User: The target is an Ig-like domain-containing protein from Clupeocephala.

Target sequence: MLILFPSNTYLLLININCASCSCLHGTEELICTANLLVIPSKKPHFTQKLEDMDVCVGETSRFAVVVDGKPDPVILWYKDNILLAESSHFTFVYDDRECSLVILNAQSEDEGVYTCTAKNLAGSVSCKAELTVHTGE

Starting nanobody, numbered sequentially: QVQLQESGGGLVQAGGSLRLSCKASGITFSSFDTTWYRQAPGKERELVALIDKNGNTFTVDSVKGRFTISRDNVQNTVYLEMNNLKPEDTAVYYCNADNIDYDLDYWGQGTQVTVSS

Predicted structure:
């Protein structure tokens, strides 16, 4: 059984063993034993947020964040509220605590609002930035 | 009072399939991001799949192509379809609903999935 606190810590009951028994009063009682495990956790926090970017058509753009969190957060990348997947056009790079979205061969349709969301069992946090794509005229 | 109720867990042979359900009361899933987590004995709880309020879905690499998350807004239920199950998928599966804008975070009680070899 998992008990979550709004703080940086949650408690896990493990090895729960329960048995019923008849007591002297003629009623069944459930007797349970459990171990308490204190697991530290930390809601994700951006130490470096996304910043607005300009890129020329055909060039590579890179959005980067630095994020702390325990457990290590899952990073979700969005464009205009549409979740992005890795492809020949979008690459996700994770190095130490730095998380990057690489946009290869940027085109005018890549212009828009990009969101990075970091999520772990302790919570979620987001930041946004705009990509402007220049046609070179 | 907000409640998330998981169901559909059980014992299955390797290569088999299960469909988990998470039914909500007190909230509407279409206003929340809903995530399935799992926790194997002695391991940390890990994210498995997510469906956001807009219907976009995400699955982790270890289950990509085998697990599918979906939402039924009429029944106010989120599903996890698990195919080609492996013994390493054995865990308690937890439903989580969160809304980052209002700092809301709700959890279900979990449902056991056991995959025998």

Model: All structures and outcomes here are computed by a structural model, so they are plausible but untested.

User: What happens with threonine in place of Asn56 and glutamate in place of Asp105? In CDR2, Asn56 hydrogen-bonds to the backbone of target Asn81 and packs against its Ile82 and Leu83. In CDR3, Asp105 grazes target Leu121.

Model: The mutant ranks far worse than the start, with no reliable pose. Threonine may be too short to reach that backbone, though either substitution could be responsible.

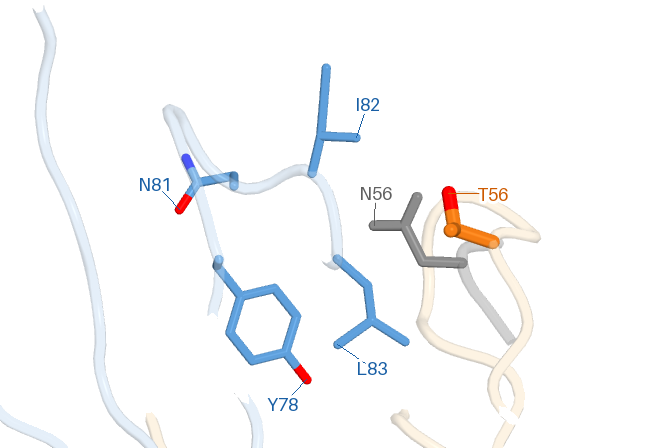
Threonine (orange) in place of Asn56 (gray), with target Asn81, Ile82 and Leu83 (blue). Only one of the repeated predictions is pictured each time, with dashes for its possible hydrogen bonds; the text goes by what most predictions agree on, which may be fewer bonds.

User: And leucine in place of Asn56, with isoleucine in place of Thr57, which brushes target Leu83?

Model: The modelled interface deteriorates sharply, and its placement becomes uncertain. Leucine resembles asparagine in size but cannot hydrogen-bond through its side chain, which may matter here.

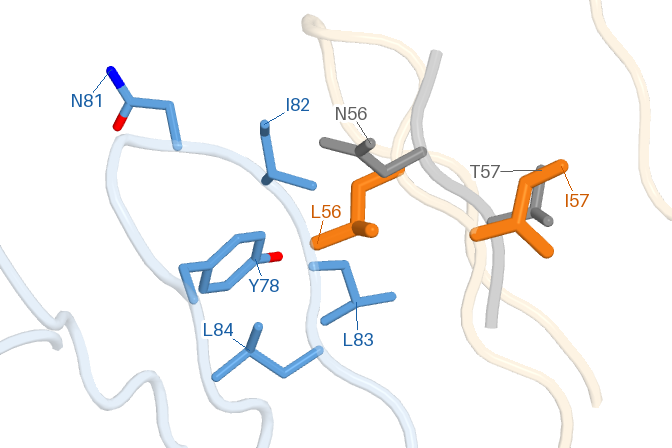
Leucine and isoleucine in place of Asn56 and Thr57, overlaid near target Asn81 and Leu83.

User: Take isoleucine in place of Asp52 and methionine in place of both Thr57 and Phe58. Asp52 lightly touches target Tyr78, and Phe58 rests on target Val74 and Leu76.

Model: This comes out far behind in the prediction, without a dependable pose. Flexible methionine may cover that hydrophobic patch less well than a flat ring.

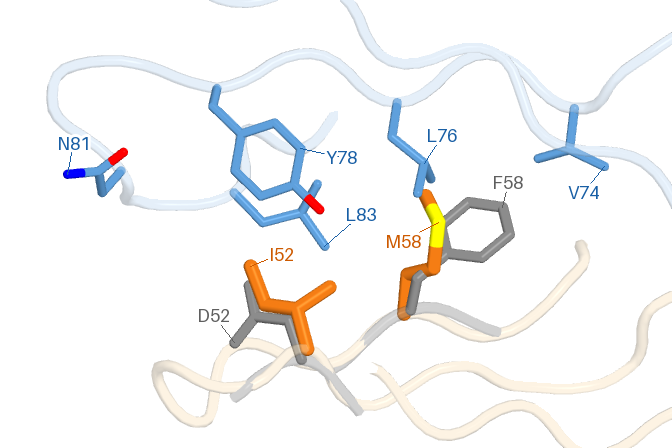
Methionine and isoleucine in place of Phe58 and Asp52, overlaid near target Val74, Leu76 and Tyr78.

User: What about glutamate in place of Leu50, valine in place of Asp52 and leucine in place of Thr57? Leu50, in CDR2, lies against target Leu76 and Lys119.

Model: The combination is predicted to be strongly deleterious and finds no clear position. Burying a charge beside target Leu76 could outweigh any attraction to the lysine.

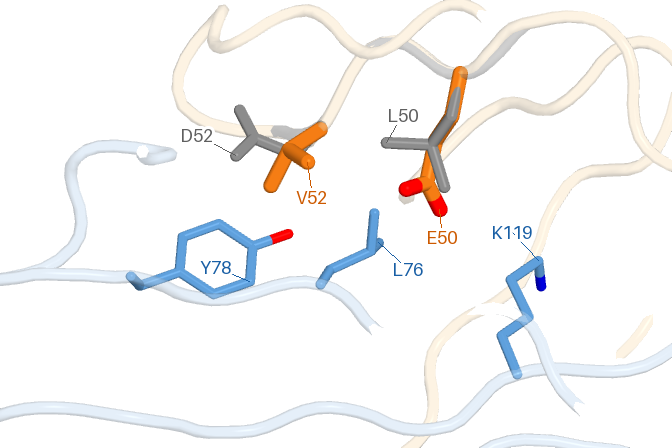
Glutamate and valine in place of Leu50 and Asp52, overlaid near target Leu76, Tyr78 and Lys119.

User: Consider tyrosine in place of Asn54, which skims target Asn81, and leucine in place of Asp98, which forms a salt bridge from CDR3 to target Lys119.

Model: It ranks far worse, with no trustworthy pose. Losing the salt bridge is the likelier cause, since leucine cannot balance the lysine's charge.

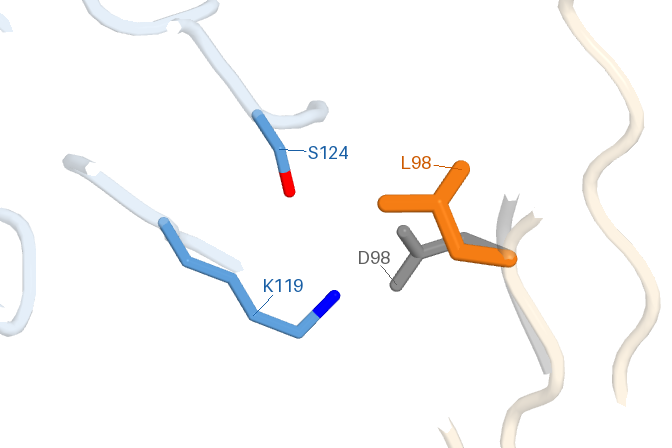
Leucine in place of Asp98, overlaid near target Lys119 and Ser124.

User: And phenylalanine in place of Leu50 with proline in place of Asp98, both positions that contact target Lys119?

Model: The mutant falls far behind, and the model cannot place it reliably. Proline removes the charge and constrains the loop, while phenylalanine may crowd its site.

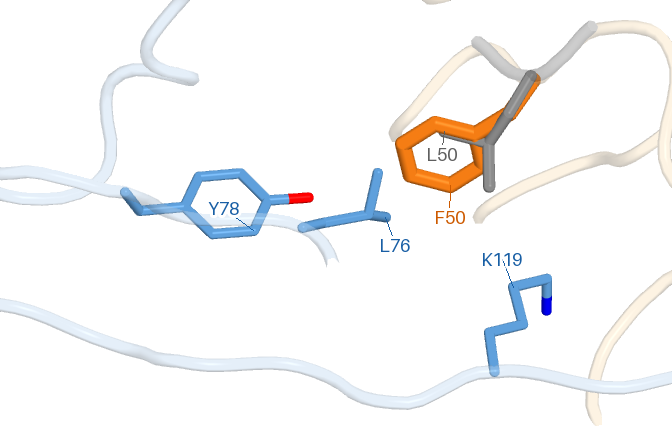
Phenylalanine in place of Leu50, with target Leu76, Tyr78 and Lys119.

User: How about tryptophan in place of Asn54, tyrosine in place of Phe58 and valine in place of Ile100? In CDR3, Ile100 lies along target Ser124, Val125 and Ser126.

Model: The modelled interface improves, making this the incumbent. Trp54 packs against target Tyr78 and Asn81, Tyr58 still covers target Val74 and Leu76, and Val100 keeps only target Val125. Binder Asp33 gains a salt bridge to target Lys119, while Asp52 hydrogen-bonds to target Tyr78 and framework Tyr37 to the backbone of target Asn120. Tryptophan's broad ring plausibly helps, but no substitution is isolated.

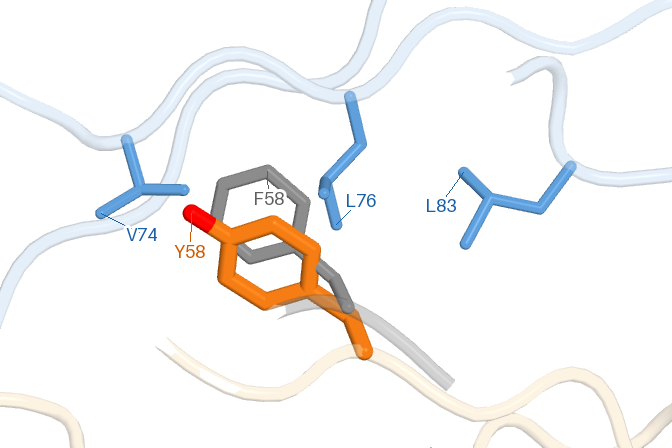
Tyrosine in place of Phe58, with target Val74, Leu76 and Leu83.

User: Next, threonine in place of Ser31 and glutamine in place of Asn56? Ser31, in CDR1, has no lasting target contact. Asn56 now hydrogen-bonds to the backbone of target Leu83 as well as Asn81.

Model: This ranks better and becomes the incumbent. Gln56 keeps those bonds and the packing, suggesting that an amide suits this exposed backbone. Thr31 makes no steady contact, and Val100 regains target Ser124. The contacts do little to explain the gain.

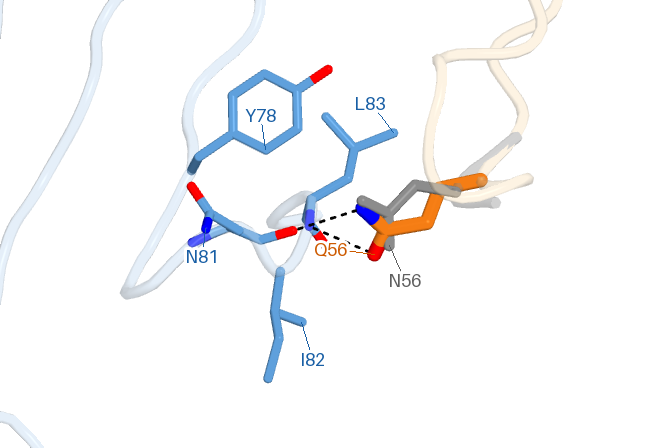
Glutamine in place of Asn56, with target Asn81, Ile82 and Leu83.

User: What of leucine in place of Phe29, tyrosine in place of Phe32 and glutamate in place of Tyr102? None of the old residues steadily touches the target.

Model: The set is predicted to be neutral, so the incumbent stays. The new side chains also lack steady contacts, which probably explains why.

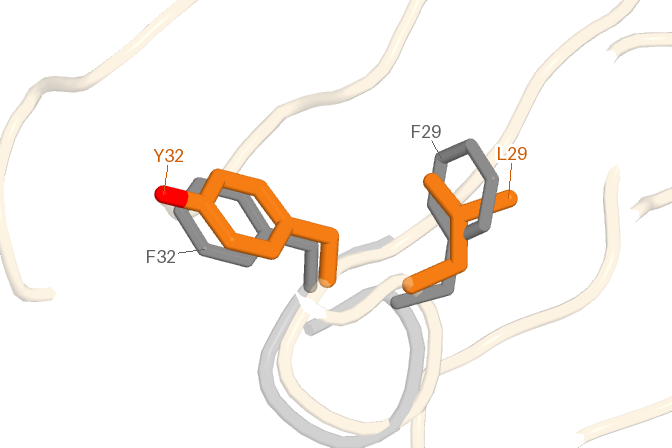
Leucine and tyrosine in place of Phe29 and Phe32, with no target residue near enough to draw.

User: Suppose we take serine in place of Asp33, asparagine in place of Trp54 and isoleucine in place of Val100. These currently meet target Lys119, Tyr78 with Asn81, and Ser124 to Ser126, respectively.

Model: That ranks worse. Ser33 loses the salt bridge, Asn54 only grazes target Asn81, and Ile100 keeps target Ser124 and Val125. Binder Thr35, Tyr37 and Asn96 pick up target Lys119, apparently without making up for the lost charge and ring.

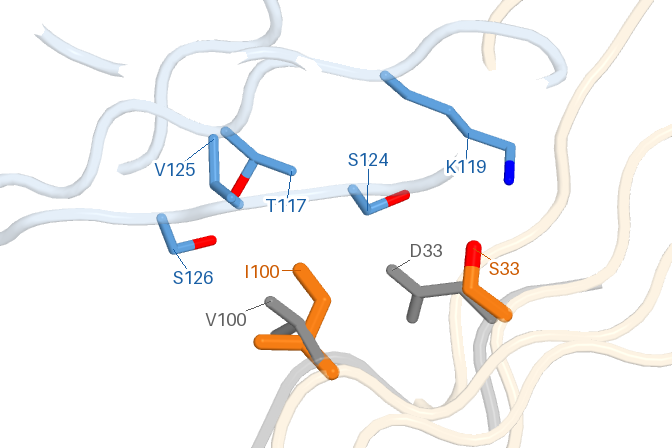
Isoleucine and serine in place of Val100 and Asp33, with target Lys119, Ser124 and Val125.

User: And tyrosine in place of Phe32, isoleucine in place of Asn99 and glutamate in place of Tyr102, all positions without steady contact?

Model: This comes out ahead in the prediction and is the new incumbent. Ile99 and Glu102 merely brush target Ser124, with Glu102 also near target Lys43, and Tyr32 stays clear. However, Val100 gains target Thr117, and binder Asp101 pairs backbone to backbone with target Ser124 and packs on its Val125. Asp33 loses its packing on target Lys119 but keeps the salt bridge. Ile99 may reshape CDR3, though the neutral mutant sharing the other two substitutions also carried Leu29, leaving the credit uncertain.

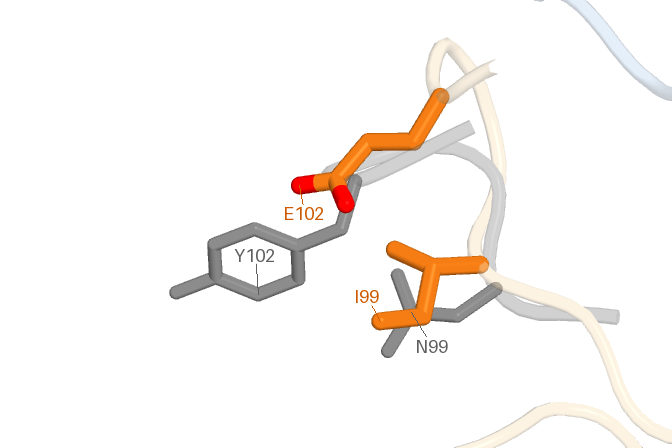
Glutamate and isoleucine in place of Tyr102 and Asn99, with no target residue near enough to draw.

User: What about asparagine in place of Asp52, tyrosine in place of Asp98 and alanine in place of Val100? The old residues engage target Tyr78, Lys119 with Ser124, and Thr117 with Ser124 and Val125, respectively.

Model: The modelled interface deteriorates badly, and the nanobody adopts a different pose. Asn52 meets the backbone of target Val38, Tyr98 meets target Pro40 and Lys70, and Ala100 meets target Thr9 and Tyr10. Removing several anchors together probably unseats it.

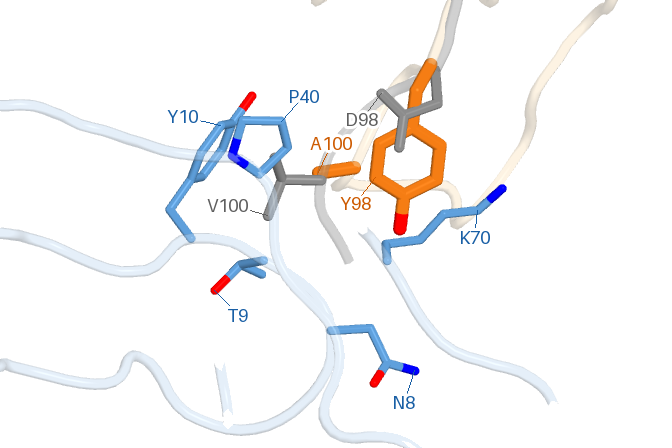
Alanine and tyrosine in place of Val100 and Asp98, with the incumbent overlaid on the mutant's pose near target Thr9, Tyr10, Pro40 and Lys70.

User: Then phenylalanine in place of both Gln56, which bonds to the target backbone, and Tyr58, which covers target Val74 and Leu76?

Model: It ranks far worse, and the pose shifts. Both rings keep their packing partners, but the backbone hydrogen bonds at 56 vanish. That is the likelier cause, as Phe58 was tolerated in the starting design.

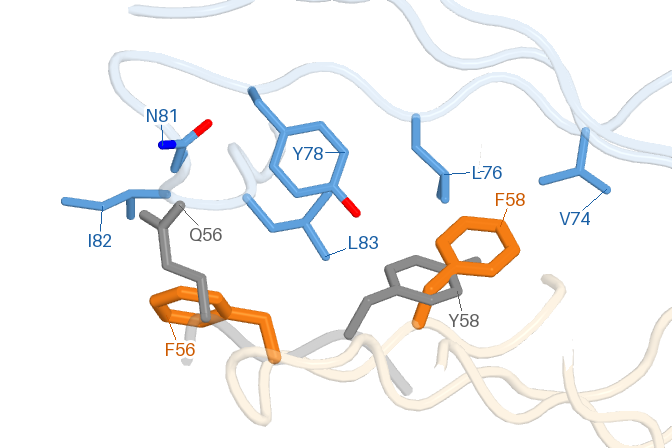
Phenylalanine in place of Gln56 and Tyr58, with target Val74, Leu76, Asn81 and Leu83.

User: How about isoleucine in place of Leu50, methionine in place of Ile99 and isoleucine in place of Asp103? Leu50 touches target Leu76 and Lys119, Ile99 grazes target Ser124, and Asp103 forms a salt bridge with target Lys43.

Model: The ranking hardly moves, and the incumbent remains. Ile50 keeps only target Lys119, Met99 still grazes target Ser124, and Ile103 just brushes target Lys43. That salt bridge therefore seems dispensable.

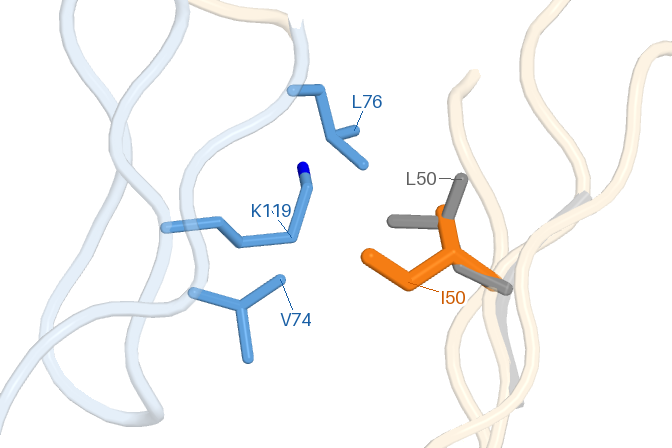
Isoleucine in place of Leu50, with target Val74, Leu76 and Lys119.

User: And alanine in place of Tyr58 with glutamine in place of Asp101? Besides its backbone pairing, Asp101 packs on target Val125 and Ser126 and hydrogen-bonds to that serine's backbone and side chain.

Model: The pair is predicted to be strongly deleterious. Ala58 scarcely reaches target Leu76. Gln101 keeps the backbone bonds but loses its packing and side-chain bond with target Ser126. Uncovering the hydrophobic patch probably costs more.

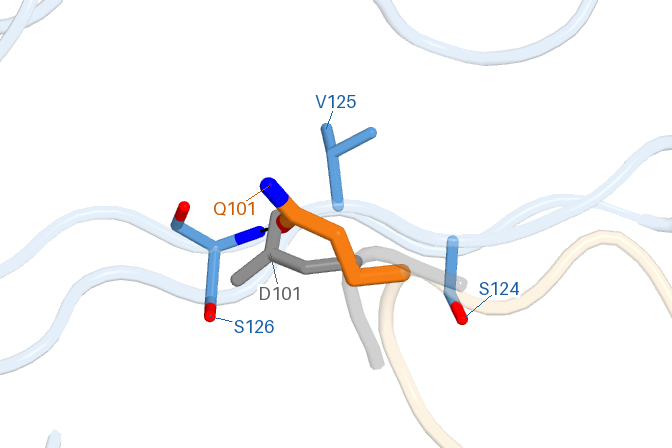
Glutamine in place of Asp101, with target Ser124, Val125 and Ser126.

User: What about threonine in place of Leu50 and glutamate in place of Tyr58, which both pack on target Leu76?

Model: This comes out far behind, with no settled pose. Polar side chains likely make poor partners for that nonpolar surface.

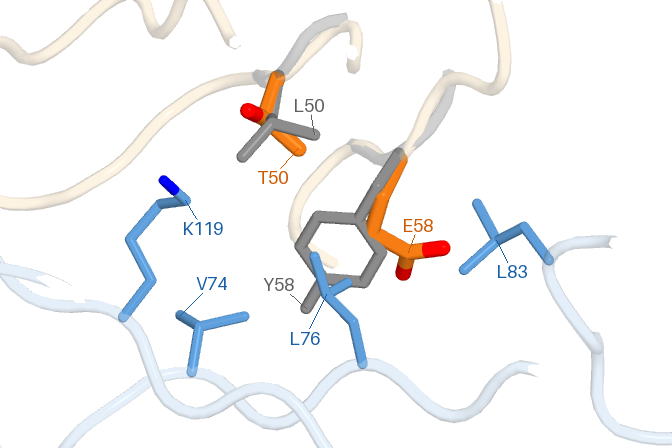
Glutamate and threonine in place of Tyr58 and Leu50, overlaid near target Val74, Leu76 and Lys119.

User: Which design is best overall?

Model: The incumbent carrying Thr31, Tyr32, Trp54, Gln56, Tyr58, Ile99, Val100 and Glu102 ranks far better than the start, with a confidently predicted interface.

Its sequence is: QVQLQESGGGLVQAGGSLRLSCKASGITFSTYDTTWYRQAPGKERELVALIDKWGQTYTVDSVKGRFTISRDNVQNTVYLEMNNLKPEDTAVYYCNADIVDEDLDYWGQGTQVTVSS

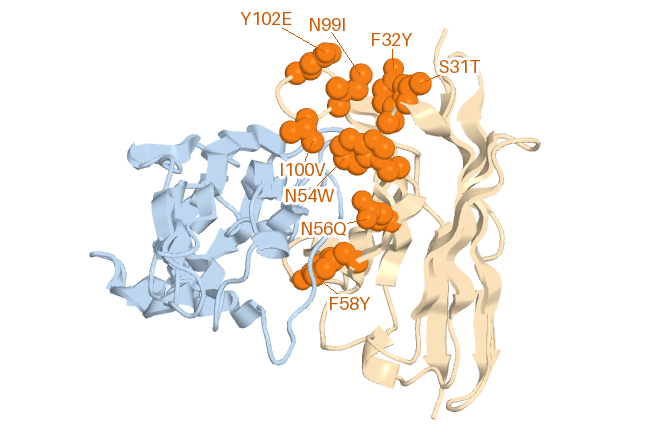
The final complex, with the target pale blue, the binder pale orange and substituted side chains as orange spheres.

User: What does this target want from a binder?

Model: The predictions favor acidic residues at binder positions 33 and 98 to pair with target Lys119. They favor an aromatic ring at 58 over target Val74 and Leu76, with leucine or isoleucine at 50. Asp52 and Trp54 suit target Tyr78, and an amide at 56 suits the backbone of target Asn81 and Leu83. In CDR3, Val100 and Asp101 hold the target strand from Ser124 to Ser126, while framework Tyr37, Leu47 and Trp107 support the interface at target Val74, Asn120 and Leu121.

The predictions disfavor removing the charge at 52 or 98, losing the amide at 56 or the ring at 58, and putting polar or bulky residues at 50. Because every mutant combines substitutions, these preferences remain inferences.